The target is the phosphohistidine phosphatase SixA from Desulfovibrionaceae, or possibly one domain of that protein. Its site is built mostly from loops, with parts of helices alongside, and presents both nonpolar and charged side chains to an 85-residue helical minibinder. No binding experiments stand behind this account: every structure and every effect comes from a predictive model.

Target sequence: MRIHLMQHGVCLSKELDKHQPLSPVGREQIEKSARAAQVLGLGFELIVTSPKTRTLETARIMAEYTGYPPSRIQVTDVVTAMTPAQKTLDYIRDYNGLESILIVGHLPSLGALASHILTTRTPVDIAIENGGLMQLEMDMTHQCGTLNWYLTPVQLGVIGES

Starting binder: GEKELEDFIKLLVLHIKYAKKGQIDEETTEEAEDKIRNELTKSELKKVKKKLEEMLKEDPDNKHIKAFIKVLEAAIKSHKNGKNQ

In silico complex, binder last:
């Protein structure tokens, strides 16, 4: 299974909007990242997001550019910022048989999830920028994986202009 | 259980690292604080506090560690004769 991880775009401060939607800059960056996903020919059989406005908006933009029906976006509490990696993996296990998925989530949990998939004993610190995209390849039987690639928001912007 | 506490400590340590880099929003900090207040036993709170005190020795000016220690201390004090909501 190819597991794609994306941190939500930059959002407004709580003082400006208590729901912290994507900022204009954050929305523009997610559109560039989604365009890059389209140019790369990425397709998702499942898009999963936390219930936060910033992750929902990010997931909807990604869905639009990759031809994923927005009504099929799965909203769940098991990809929130403080969700343990194993809880997220247990949720994904119910979708075993899918070949490509996208998770739109938060730090620190996305970093912890990537570390949990890639290591067996000693965790590593993994950075995922706002609007960055990571592809992991995971063996769902053994719950171990490979880092295929990570693309920064800047790199995705370059790809999306190609 | 011990596994759940271990997982929470890992996430809290990562939260502090990302917060030091300015990469954590306020709602994420509130989620971590709510778990401290509502989901840990008094014994577990003391273990988390001990871990953060060790980290503070290595980084004595870290305001994020200090802030969580204060939340932990308040949560420990609110417990009487065991776990209360």
């Amino acid at each position: 299974m190819r597991i794609h991880l994306m941190q939500h775009g930059v959002c407004l401060s709580k003082e400006l909007d208590k729901h912290q939607p994507l900022s204009p800059v954050g929305r523009e960056q997610i559109e560039k990242s989604a365009r890059a996903a389209q140019v790369l020919g990425l397709g998702f059989e499942l898009i999963v997001t936390s219930p936060k406005t910033r992750t929902l908006e990010t997931a909807r933009i990604m869905a639009e550019y990759t031809g994923y029906p927005p009504s099929r976006i799965q909203v769940t509490d098991v990809v929130t910022a403080m969700t343990p990696a194993q809880k997220t993996l247990d949720y994904i296990r119910d979708y075993n048989g899918l070949e490509s998925i996208l998770i739109v989530g938060h730090l620190p949990s996305l970093g912890a999830l990537a570390s949990h998939i890639l290591t067996t004993r000693t965790p590593v610190d993994i950075a995922i920028e706002n609007g960055g995209l990571m592809q992991l390849e995971m063996d769902m039987t053994h719950q171990c994986g490979t880092l295929n690639w990570y693309l920064t928001p800047v790199q995705l912007g370059v790809i999306g202009e190609s | 259980g011990e596994k759940e506490l271990e997982d929470f400590i890992k996430l809290l340590v990562l939260h502090i690292k990302y917060a030091k880099k300015g990469q954590i929003d306020e709602e994420t900090t509130e989620e971590a604080e709510d778990k401290i207040r509502n989901e840990l036993t008094k014994s577990e709170l003391k273990k988390v506090k001990k871990k953060l005190e060790e980290m503070l020795k290595e980084d004595p000016d870290n305001k994020h560690i200090k802030a969580f220690i204060k939340v932990l201390e308040a949560a420990i004090k609110s417990h009487k004769n065991g776990k209360n909501q």

In the starting design, the binder's first helix lies across a largely nonpolar stretch of the target. Binder Leu11 sits against target Met82, Thr83, Pro84, Pro108 and Ser109, with binder Asp7, Phe8, Leu14 and His15 resting on the same patch or its rim. Further along, binder Lys17 pairs with target Asp125, and binder Tyr18 lies on target Leu107 and Pro108. From the second helix, binder Glu30 forms a salt bridge with target Lys14, and binder Lys35 leans on target Met82. Each variant is made from the working design, the best one so far, and compared with it.

With L11F, computed binding goes down sharply. The phenylalanine meets the same target residues as the leucine, from Met82 and Pro84 to Pro108 and Ser109, so no lost contact accounts for the drop. Shape is a plausible cause: a broad, rigid ring may sit poorly in a space that accommodates a smaller, branched side chain. The working design keeps Leu11.

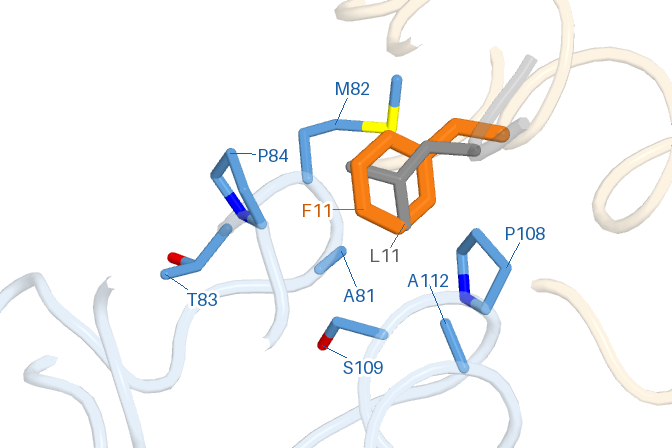
L11F beside target Met82, Thr83, Pro84, Pro108 and Ser109, with the old side chain in gray, the new one in orange and the target's residues in blue. Only one of the repeated predictions is pictured each time, with dashes for its possible hydrogen bonds; some don't hold up in repeat predictions, and the text doesn't count them.

The variant L12K+E31A sends computed binding far down. Beforehand, binder Leu12 on the first helix only grazes target Met82, and binder Glu31 on the second only grazes target Ala81. Afterwards the model cannot place the binder with confidence, so there are no new contacts to interpret. Either substitution could be responsible, and neither is kept.

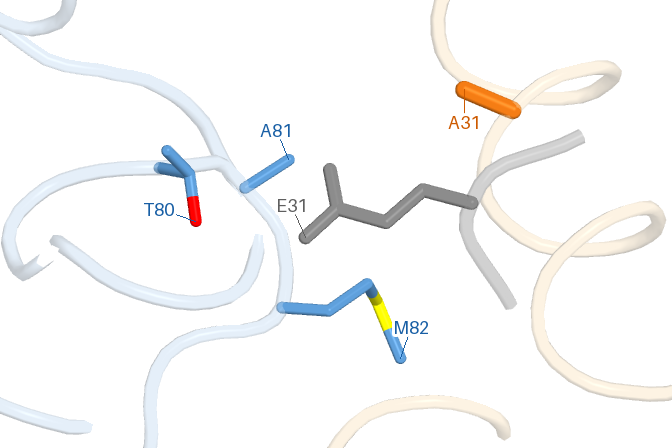
E31A with target Thr80, Ala81 and Met82.

For L11N, computed binding goes down. Asparagine still lies against target Met82 and forms a hydrogen bond to its backbone, but it gives up the leucine's contacts with Thr83, Pro84, Pro108 and Ser109. Elsewhere, binder Asp25 gains a hydrogen bond to target His8. These polar gains apparently fail to repay the lost packing. Taken with the phenylalanine result, this suggests that the position needs both nonpolar character and a particular shape, and leucine stays.

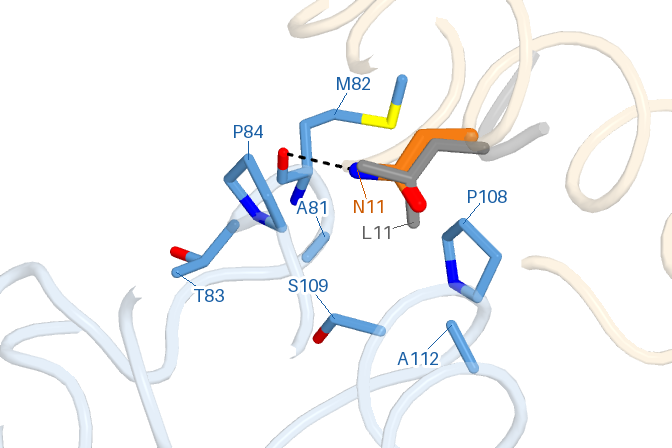
L11N among target Met82, Thr83, Pro84, Pro108 and Ser109.

F8V leaves computed binding about level. The binder's Phe8 rests on target Met82, whereas the shorter valine has no lasting contact with the target. Binder Leu12, one helical turn along, now packs against that methionine and may make up for the missing ring. With nothing gained, the working design retains Phe8.

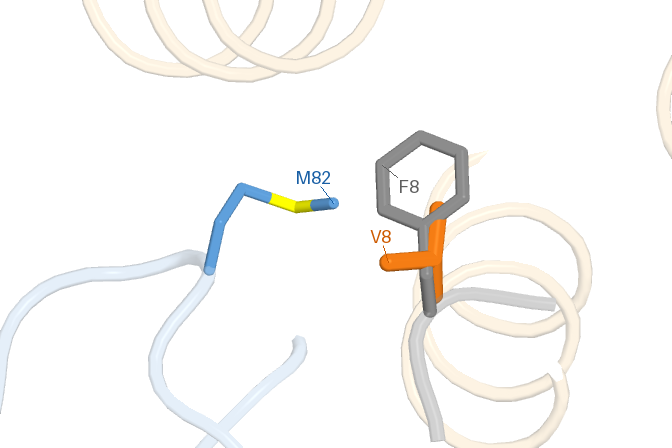
F8V next to target Met82.

Computed binding hardly moves with K17L+E27A. Leucine at binder position 17 loses the salt bridge to target Asp125 and finds nothing in its place. On the second helix, binder Glu27 only brushes target Gln20, and the alanine brushes Gln20 and Arg54. The Lys17 salt bridge thus seems dispensable, as ion pairs exposed to water often are, although opposing effects of the two substitutions cannot be excluded. The pair is set aside.

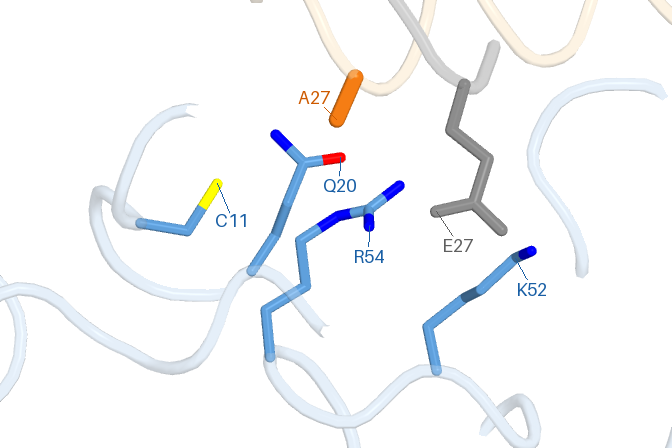
E27A with target Cys11, Gln20, Lys52 and Arg54.

L12D brings a steep fall in computed binding. Leucine and aspartate both make only glancing contact with target Met82, so the contacts do not explain it. The leucine may instead support the binder's own fold, where a charged residue with a weak preference for helices would be costly. This variant shows that changing position 12 alone can do the damage, and Leu12 remains.

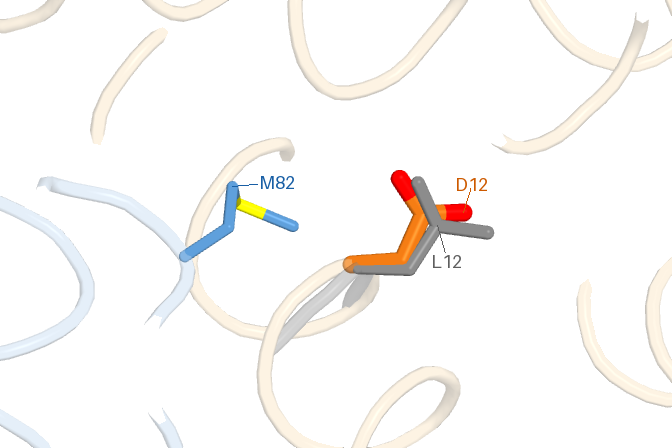
L12D near target Met82.

Under L12P+E31T, computed binding again goes down a long way. The light touches of binder Leu12 on target Met82 and binder Glu31 on target Ala81 give way to a complex with no reliable arrangement. Proline lacks a backbone amide hydrogen and could disrupt the first helix, though the threonine's share is unknown. Every variant that removes Leu12 has fared badly, which fits a structural role for it. Both substitutions are dropped.

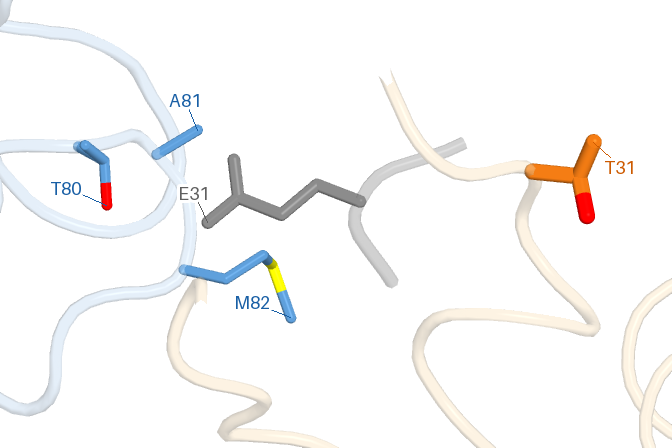
E31T with target Thr80, Ala81 and Met82, the variant being laid onto the earlier design's pose.

L14F+Y18W makes no appreciable difference to computed binding. At binder position 14, phenylalanine keeps the leucine's contact with target Ala112 but trades Pro108 for Pro123 and Val124. At position 18, tryptophan stays on target Leu107, loses Pro108 and the tyrosine's hydrogen bond to the Ile126 backbone, and packs against Ile126 and Ala127. Binder Asp25 also gains a hydrogen bond to target His8. This end of the patch appears to have room for larger rings, with new packing perhaps balancing what is lost. The working design is unchanged.

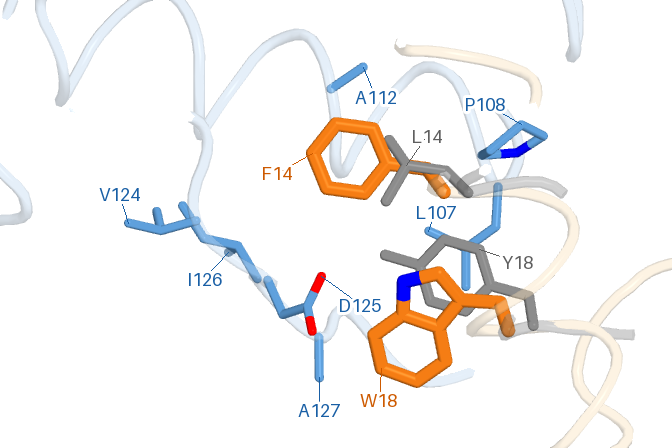
L14F+Y18W with target Leu107, Pro108, Ala112, Val124, Ile126 and Ala127.

With K47E, computed binding goes up. Position 47 lies on the binder's third helix, and neither lysine nor glutamate has a steady contact with the target. The gains appear elsewhere: binder Asp25 hydrogen-bonds to target His8, binder Glu27 makes a backbone hydrogen bond with target Gln20, and binder Glu30 packs against target Lys14. Reversing the charge might suit the basic residues on that side of the site, or might settle the binder's own helices, but the contacts do not reveal how. K47E enters the working design.

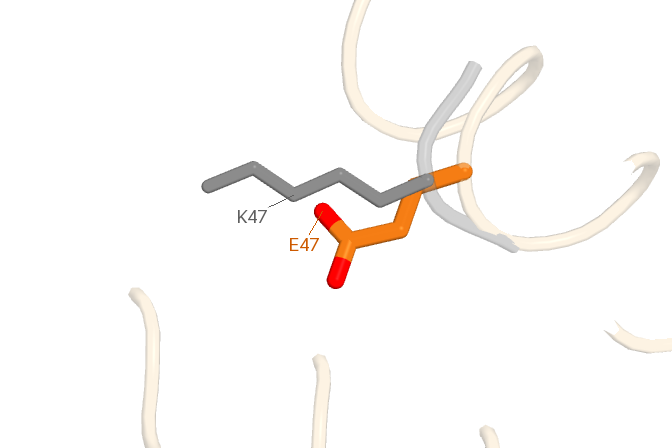
K47E, with no target residue near enough to be drawn.

Y18D drives computed binding down heavily. Tyrosine covers target Leu107 and Pro108 and hydrogen-bonds to the Ile126 backbone, while aspartate scarcely reaches Leu107. The neighbors shift too. Binder Leu11 loses target Pro84, binder Ile24 loses target Leu107, and binder Leu14 exchanges target Ala112 for Pro108, while binder Thr28 picks up target Met82. Since the tryptophan variant held level without the Ile126 hydrogen bond, the likelier problem is putting a small, charged group where a large ring covered nonpolar surface. Tyr18 is retained.

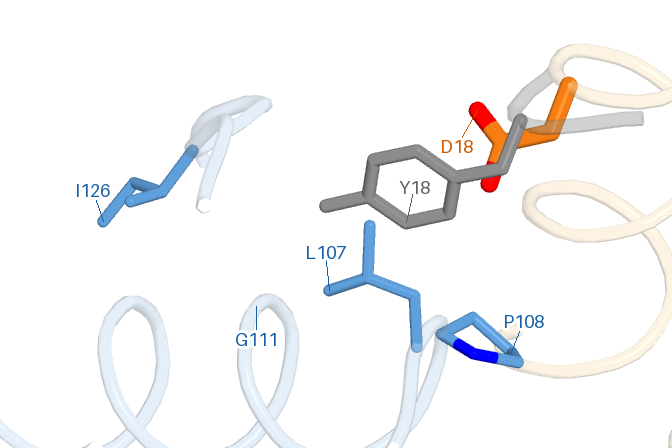
Y18D with target Leu107, Pro108, Gly111 and Ile126.

Computed binding goes up with E27D. In the working design, binder Glu27 by now forms salt bridges with target Lys52 and Arg54, packs on Lys52 and makes its backbone hydrogen bond with Gln20. Aspartate keeps the salt bridges but not the other contacts, and the packing of binder Phe8 on target Met82 and binder Glu30 on target Lys14 also lapses. The contacts therefore offer no clear reason for the gain. A shorter side chain may fit here more easily, with less flexibility to give up on binding. Asp27 is carried forward.

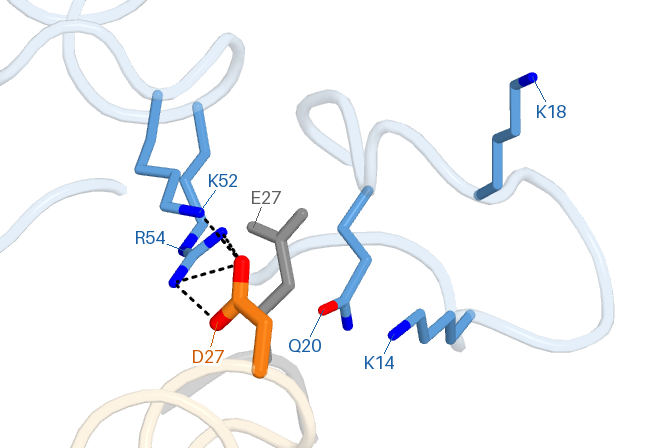
E27D with target Lys14, Gln20, Lys52 and Arg54.

After L45A, computed binding stays much where it was. This third-helix position of the binder makes no steady contact with the target as either leucine or alanine, and the only gain is binder His15 packing on target Pro108. The model seems to tolerate a smaller side chain here, but the working design keeps its leucine.

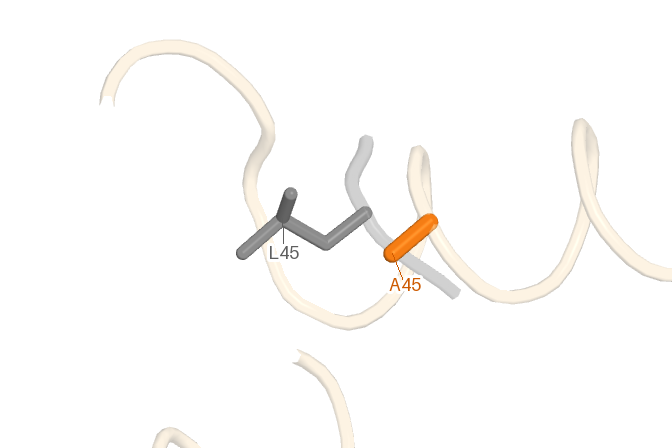
L45A, with no target residue within drawing range.

D27N produces little change in computed binding. The neutral amide loses the salt bridges to target Lys52 and Arg54, and the residue instead packs on target Ser13 and makes a backbone hydrogen bond with Gln20. Binder Asp25 lets go of target His8 and Arg54, and binder Leu11 of target Ser109. In return, binder Phe8 regains target Met82, and binder Leu14 and His15 settle on target Pro108. The charge at position 27 is evidently replaceable, perhaps because the interface can rearrange around a similarly short side chain. Asp27 stays.

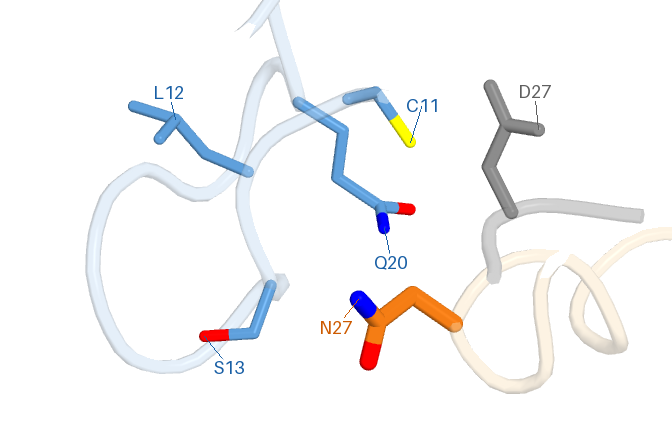
D27N with target Cys11, Leu12, Ser13 and Gln20, the old binder being laid onto the new pose.

T28W takes computed binding down by a wide margin. The binder's Thr28, on the second helix, packs against target Ala81 and Met82. Tryptophan keeps only Ala81, although binder Phe8 regains Met82. The indole is probably too bulky for a place where the helix comes close to the target's loop, and the threonine is kept.

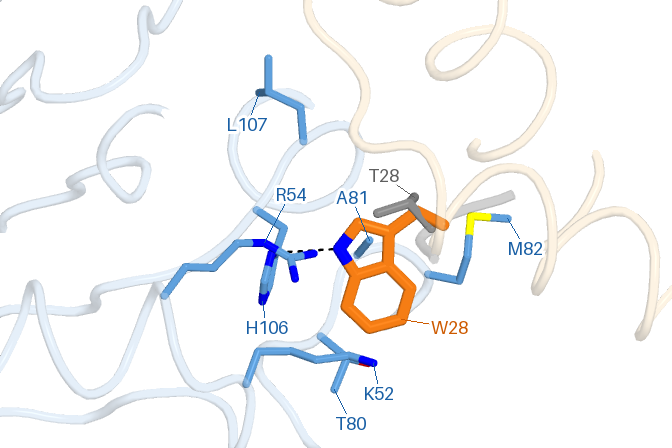
T28W with target Lys52, Arg54, Thr80, Ala81, Met82 and Leu107.

For K10Y+T29V, computed binding goes up. Binder Lys10 has no stable contact with the target, but tyrosine reaches from the first helix to target Ala112 and Pro123, extending the nonpolar interface. Position 29 on the second helix stays out of steady contact as either threonine or valine. Meanwhile, binder Leu14 packs on target Pro108, and binder Glu31 packs on target Ala81 and hydrogen-bonds to its backbone. The tyrosine offers the more visible explanation, since aromatic rings pack well against proline, but no variant separates it from the valine. Both are adopted.

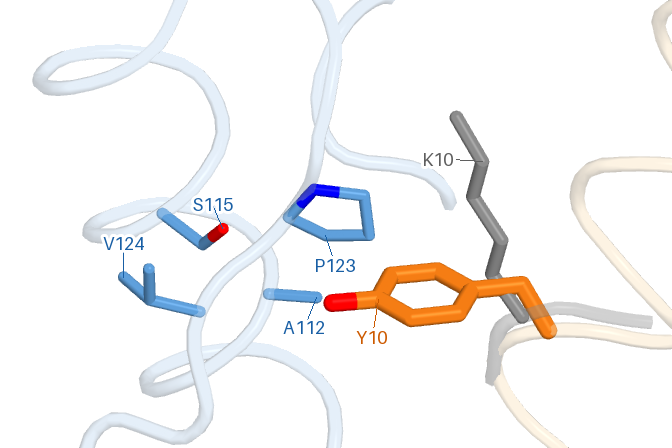
K10Y with target Ala112, Ser115, Pro123 and Val124.

The best design overall thus carries K10Y+E27D+T29V+K47E. Its computed binding is far above that of the starting design, and its interface is predicted with confidence.

Final binder: GEKELEDFIYLLVLHIKYAKKGQIDEDTVEEAEDKIRNELTKSELKEVKKKLEEMLKEDPDNKHIKAFIKVLEAAIKSHKNGKNQ

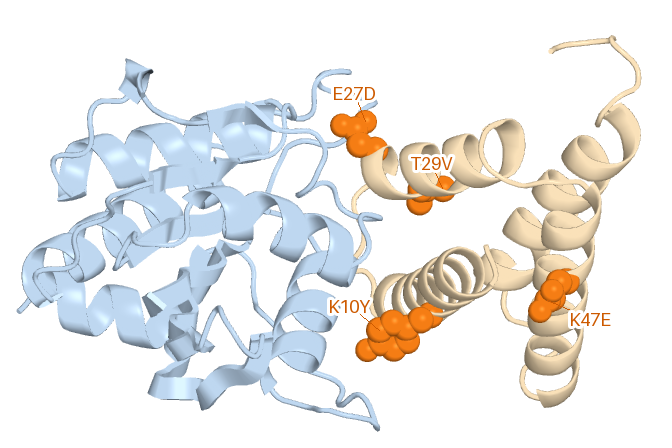
The whole final complex, with the target in pale blue, the binder in pale orange and the side chains that differ from the start as orange spheres.

Against this target, the predictions favor a helix that covers the nonpolar surface around target Met82, Pro84, Leu107 and Pro108. That means leucine at binder position 11, where both a ring and a polar amide fare worse, and a large aromatic residue at 18 in preference to a small acid. They also favor keeping Leu12, despite its slight contact with the target. Tyrosine at 10, tested only alongside Val29, extends the cover to target Ala112 and Pro123. Positions 8, 14 and 17 appear more forgiving, though the latter two were changed only in pairs.

On the polar side of the site, the favored design sets binder Asp25 and Asp27 against target Arg54 and Lys52, binder Glu26 and Glu30 against target Lys14, and binder Glu31 along target Thr80, Ala81 and Met82. Position 27 does best with a short side chain, acidic or neutral, and glutamate is preferred to lysine at the remote position 47. The predictions argue against great bulk at 11 or 28, charge or proline at 12, and trading the nonpolar cover at 11 or 18 for small polar groups.